# Fitting an antibody to a thioredoxin family protein

A surface that mixes acidic side chains, exposed backbone and nonpolar patches asks a binder to cover the greasy parts without stranding the polar ones. An antibody Fv meets that problem on this thioredoxin family protein from Actinomycetota. All structures and binding changes here are computed, reflecting a model's judgment of each interface rather than any measurement.

Target: MDIELLYFDGCPNWHLTHERLTEALNATGSPGQAVRLRPVDTDATAQALRFPGSPTIRIDGQDPFPAPGETYGPTCRLYTTRDGLAGAPTVDQLVQVLTHGP

Starting design: VH: QVQLQQSGPRLVRPSQTLSLTCAISGDSISSDGVTWSWIRQSPSRGLEWLGRTYTGFGPYNDYAVSVKSRITVNPDTSRNQFTLQLNSVTPEDTALYYCARTRYGLRGGSRRRSFYWGQGTLVTVSS VL: QSALTQPASVSGSPGQSITISCTGTSSDVDLYGSVNWYQQHPDKAPKVLLYEDSKRPSGVSSRFSGSKSGNTASLTISGLQAEDQADYHCSSTVPGVGRVFGGGTKLTVL

Numbering runs sequentially along each chain. Binder residues are marked VH or VL, and unmarked residues belong to the target. Each variant is built from and compared with the incumbent, the best design so far, and its replacements carry forward only if it takes over.

## 1. VH G58F

Would you expect VH G58F to help the binder engage the target? No, predicted engagement is about the same. In CDR-H2, glycine's backbone hydrogen bond to N13 gives way to phenylalanine resting against N13, L78, L85, A86 and G87. Neighboring VH F57 loses its hold on N13 and L78, which may cancel the gain.

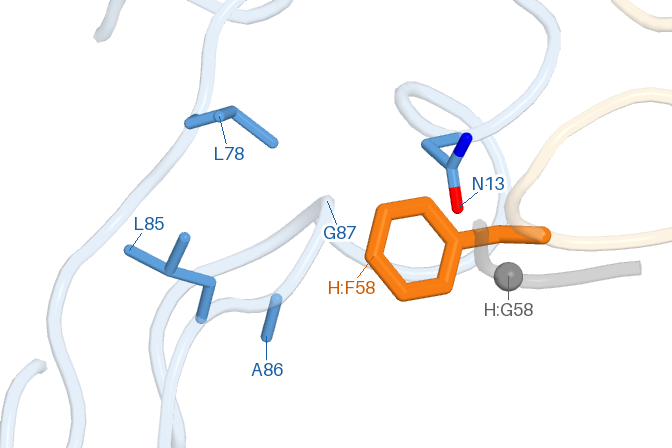
VH G58F, with the old residue gray and the new orange, beside target N13, L78 and L85 in blue. The close-ups each come from a single predicted structure, whose polar contacts are dashed; the text follows the consensus of the predictions, so the two can differ.

## 2. VH R52K

Would dropping VH R52K mean missing a better binder? No, predicted binding declines sharply. The CDR-H2 arginine forms a salt bridge with D9 and hydrogen-bonds to its backbone. With lysine, the binder cannot be placed reliably, suggesting that charge alone cannot replace arginine's reach and shape.

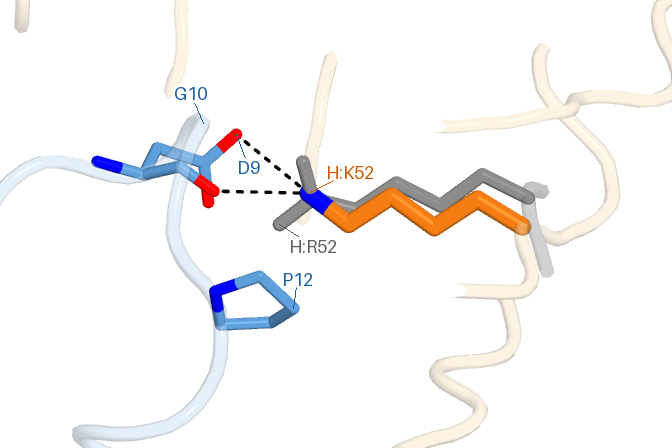
VH R52K near target D9, G10 and P12.

## 3. VL D30Y + VL E52D

Would one anticipate weaker binding from VL D30Y + VL E52D? Yes, weaker binding is predicted. VL D30 only grazes P39, while VL E52 meets T42 and hydrogen-bonds to the D43 backbone. The variant's placement is uncertain, and neither replacement can be blamed alone.

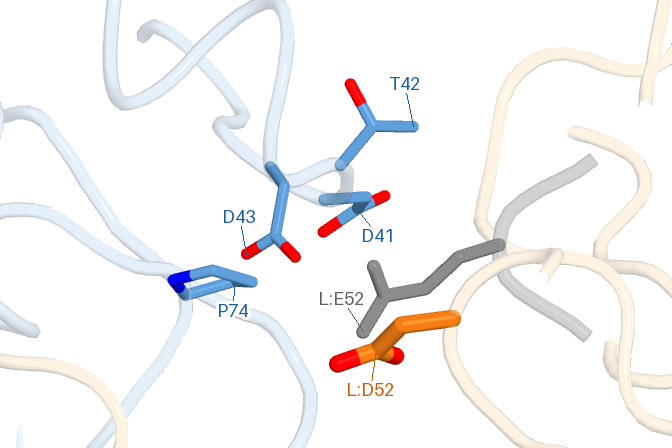
VL E52D near target D41, T42 and D43.

## 4. VH Y54I

True or false: with VH Y54I, the binder falls short of the incumbent? True, it is predicted to bind far less well. The CDR-H2 tyrosine lies against P12, and isoleucine yields no dependable arrangement. A flat aromatic face probably suits the proline ring better than a branched side chain.

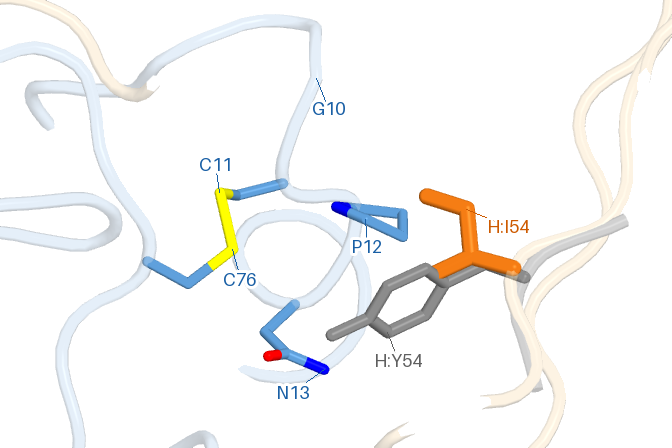
VH Y54I laid onto the earlier pose, near target G10, P12 and C76.

## 5. VH F57L + VL D30E + VL R99L

What outcome is expected for VH F57L + VL D30E + VL R99L? Modelled binding is severely impaired. VH F57 nestles against L78, L85 and A86, while VL D30 and VL R99 merely brush P39 and D9, respectively. The variant has no trustworthy pose, so the cause stays open.

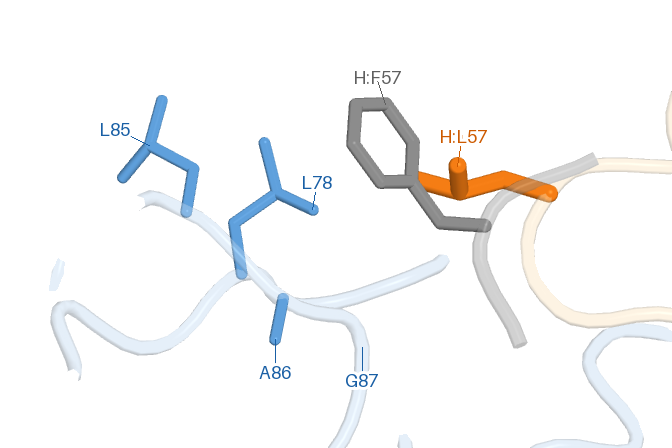
VH F57L near target L78, L85 and A86.

## 6. VL S34M

Should VL S34M help engagement? No, it is predicted to hinder it greatly. This CDR-L1 serine sits against D41 and hydrogen-bonds to it through its own backbone. Methionine leaves the docking unresolved, perhaps because its bulk prevents that close approach.

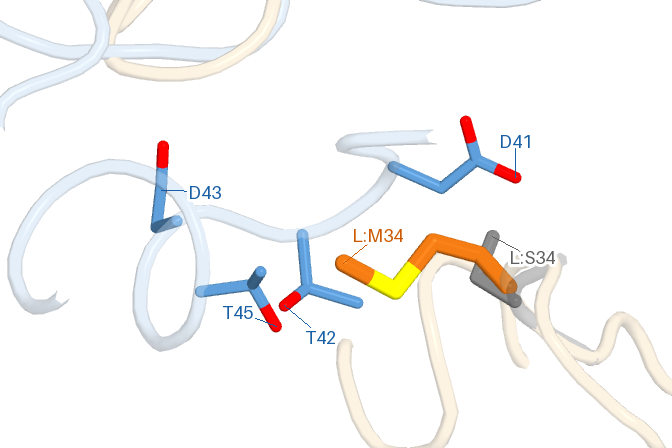
VL S34M laid onto the earlier pose, near target D41, T42 and D43.

## 7. VH F57Y + VH Y104N + VH R107N

Would discarding VH F57Y + VH Y104N + VH R107N forfeit a better binder? No, computed binding is about the same. VH Y57 keeps phenylalanine's contacts, VH N104 adds a hydrogen bond to the G10 backbone, and VH N107 retains backbone pairing with C76. Losing the VH R111 salt bridge to D43 and the VL S34 bond to D41 may offset any benefit.

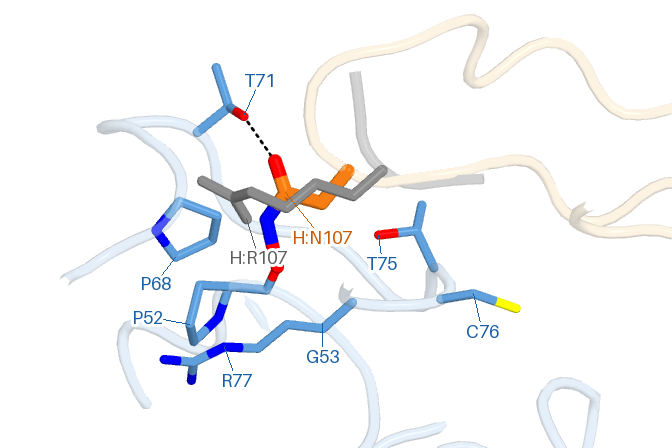
VH R107N near target P52, P68, T71 and C76.

## 8. VH R107K

Would one anticipate VH R107K binding less well than the incumbent? No, comparable binding is expected. In CDR-H3, lysine trades arginine's hydrogen bonds with the P52 and T71 backbones for bonding to the P68 backbone. Main-chain pairing with C76 survives, which may explain the tolerance.

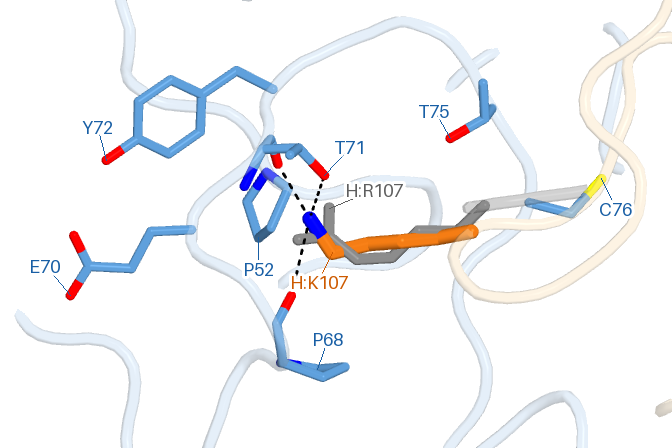
VH R107K near target P52, P68, T71 and C76.

## 9. VL E52Q

True or false: VL E52Q leaves the binder weaker? False, predicted binding improves, and this becomes the incumbent. In CDR-L2, glutamine keeps the T42 contact and the hydrogen bond to the D43 backbone without setting a negative charge beside D43. That relief plausibly helps in this setting, though VH Y54 also gains C76, while VH R107 loses P52 and VH R111 loses its salt bridge.

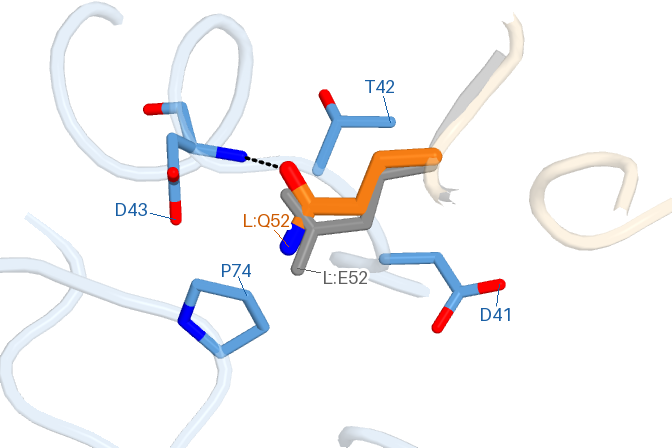
VL E52Q near target D41, T42 and D43.

## 10. VH F57L

How should VH F57L compare with the incumbent? Its binding is predicted to be impaired. Leucine keeps the backbone bond to N13 and contact with L78 and L85, and even reaches A86. These contacts do not explain the decline, though an aromatic ring may fill the patch better.

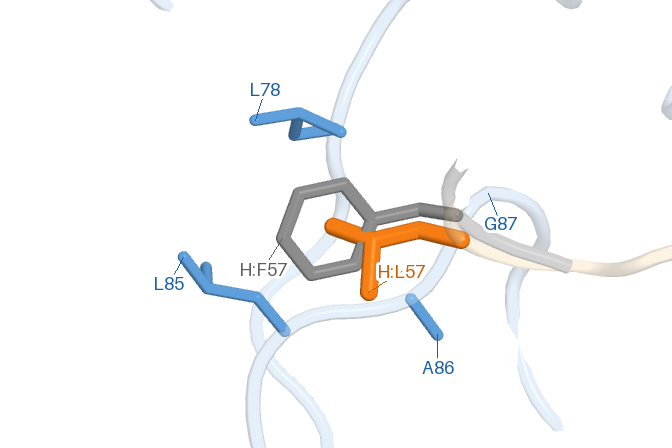
VH F57L near target L78, L85 and A86.

## 11. VH G58F + VL G96L

Would you expect VH G58F + VL G96L to aid engagement? Yes, modelled binding improves, and both enter the incumbent. Where the glycines offered little, VH F58 covers N13, L78, A86 and G87, and VL L96 in CDR-L3 meets W14, H18 and L37 as the pose shifts. Added nonpolar burial is a likely reason. VH G58F alone was neutral earlier, but leucine is never tested separately.

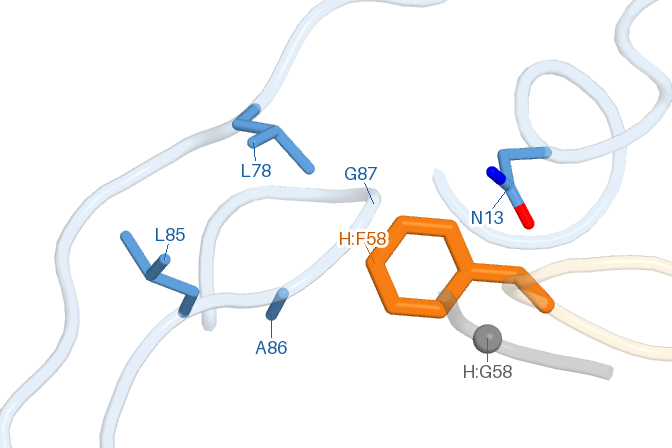
VH G58F near target N13, L78, A86 and G87.

## 12. VH T102I

Would leaving out VH T102I mean missing a better binder? No, predicted binding declines. Neither side chain at this CDR-H3 position touches the target consistently. VH F58 loses N13 while VL T93 gains D9, so the effect is presumably indirect.

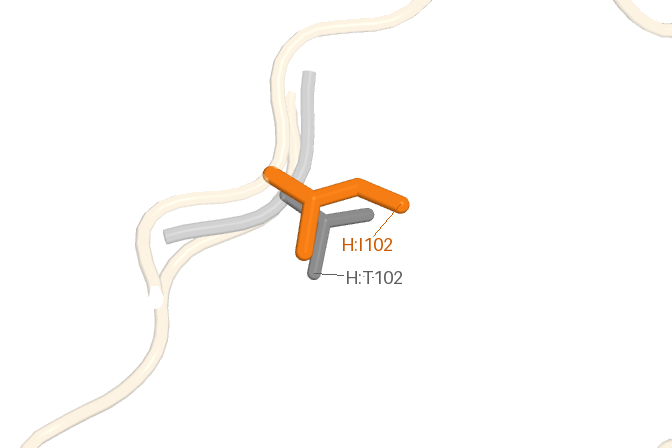
VH T102I, with no target residue close enough to draw.

## 13. VH T102I + VH R103S + VL Q52E

Would one anticipate weaker binding from VH T102I + VH R103S + VL Q52E? No, better binding is predicted, and all three carry forward. Neither VH position has a lasting target contact, before or after. VL E52 gives up glutamine's contacts with D41 and T42 and restores negative charge near D43, while VH R111 gains P74. The contacts leave this improvement unexplained.

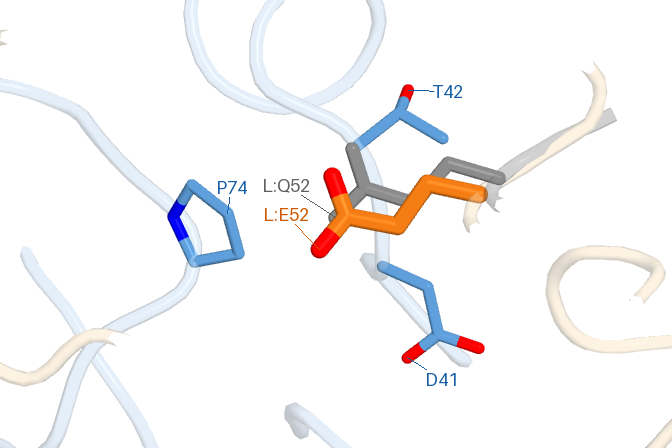
VL Q52E near target D41, T42 and P74.

## 14. VH F58G + VH Y104F + VH L106I

True or false: VH F58G + VH Y104F + VH L106I binds less well than the incumbent? True, and the predicted drop is large. VH F104 adds C11 and C76, and VH I106 bonds to T75 through its backbone, but glycine abandons L78, L85 and A86. VL D30 also loses salt bridges with R36 and R38. These losses may dominate, though no replacement is isolated.

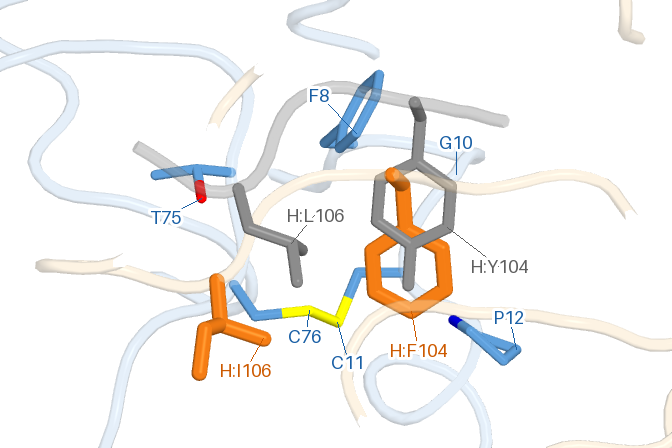
VH Y104F + VH L106I near target F8, G10, T75 and C76.

## 15. VH R107Q + VL S34R

What is the expected result of VH R107Q + VL S34R? Computed binding is much poorer, with no credible placement. VH R107 only skims T75 in the incumbent, whereas VL S34 still bonds to D41. Crowding there would fit the methionine result, but the glutamine may contribute.

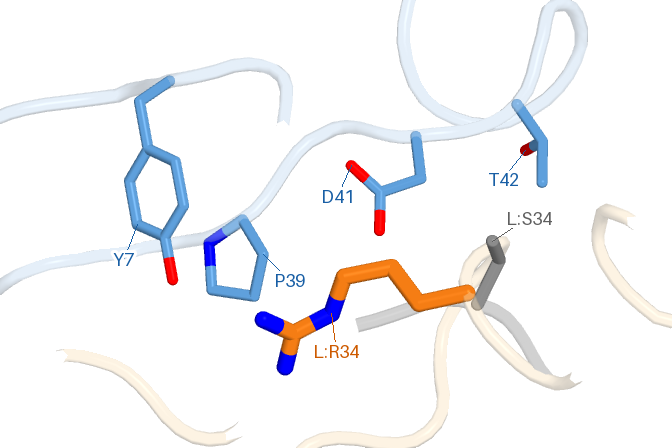
VL S34R laid onto the earlier pose, near target P39, D41 and T42.

## 16. VH G105F + VH R111Y

Should VH G105F + VH R111Y help the binder engage? No, predicted engagement suffers badly. Both CDR-H3 rings scarcely reach P74, whereas VH R111 lay against it and paired with D43. Salt bridges from VL K55 to D43 and VL D30 to R36 also vanish, apparently trading charge pairing for little burial.

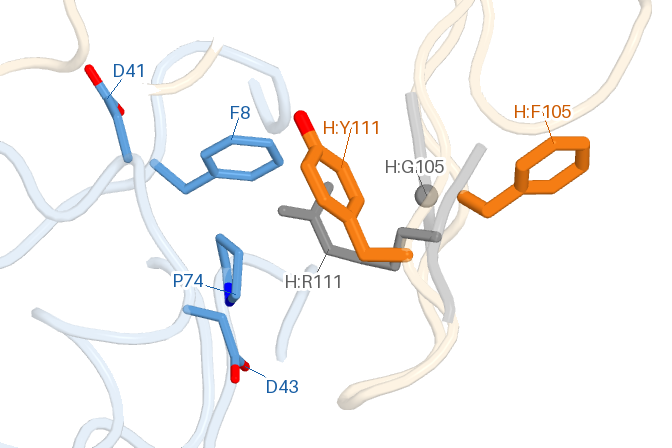
VH G105F + VH R111Y near target F8, D43 and P74.

## 17. VL R99P

Would dropping VL R99P mean missing a better binder? Yes, it is predicted to bind better and becomes the incumbent. Proline gives up a CDR-L3 salt bridge with D9 and makes no lasting contact itself. VH Y54 gains G10 and a bond to the D9 backbone, and VH F58 gains P12, while VH R52 loosens on D9 and VH F57 leaves L78. A stiffer loop may let the interface settle differently.

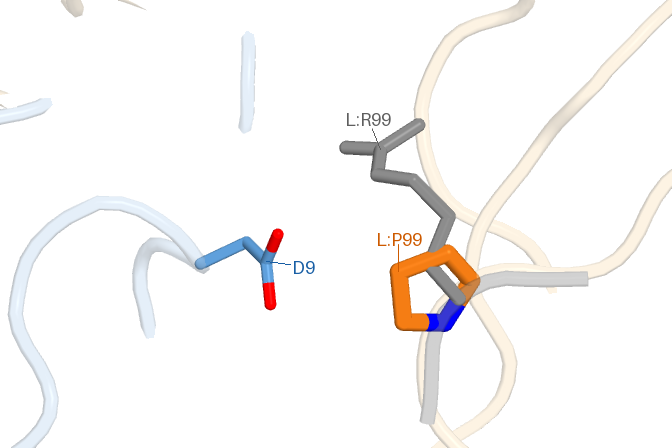
VL R99P near target D9.

## What the target wants

The best design overall is variant 17, carrying VH G58F + VH T102I + VH R103S + VL G96L + VL R99P. It is predicted to bind far better than the start, with a confidently modelled interface.

Final design: VH: QVQLQQSGPRLVRPSQTLSLTCAISGDSISSDGVTWSWIRQSPSRGLEWLGRTYTGFFPYNDYAVSVKSRITVNPDTSRNQFTLQLNSVTPEDTALYYCARISYGLRGGSRRRSFYWGQGTLVTVSS VL: QSALTQPASVSGSPGQSITISCTGTSSDVDLYGSVNWYQQHPDKAPKVLLYEDSKRPSGVSSRFSGSKSGNTASLTISGLQAEDQADYHCSSTVPLVGPVFGGGTKLTVL

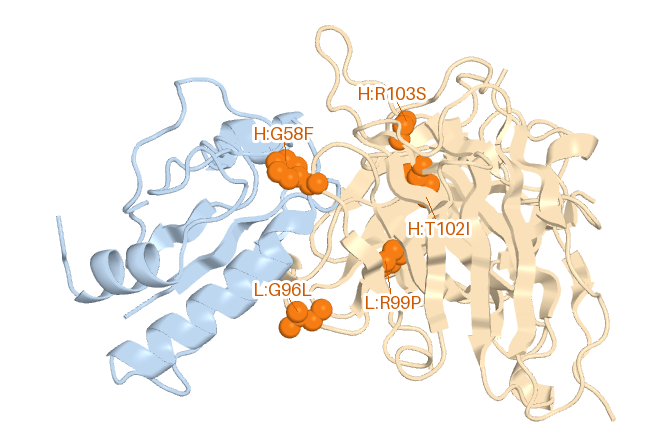
The final complex, with the target pale blue, the binder pale orange and side chains that differ from the start as orange spheres.

The predictions favor aromatic cover for the target stretch from F8 to H15, supplied by VH Y54, VH F58, VH Y60 and VH Y104, with VH R52 pairing with D9. They also favor nonpolar side chains nearby: VH L106 against F8, VL P95 against Y7 and L37, and VL L96 against W14, H18 and L37. At the polar edge, small VL S34 bonds to D41 and acidic VL D30 pairs with R38.

The same predictions argue against lysine at VH 52, aliphatic substitutes for the rings at VH 54 and VH 57, and bulk at VL 34. Variants that remove VH F58 or VH R111 also fare badly, though each includes other replacements. VH 107 appears tolerant, while the preferred residues at VH 102 and VL 52 seem to depend on what changes with them.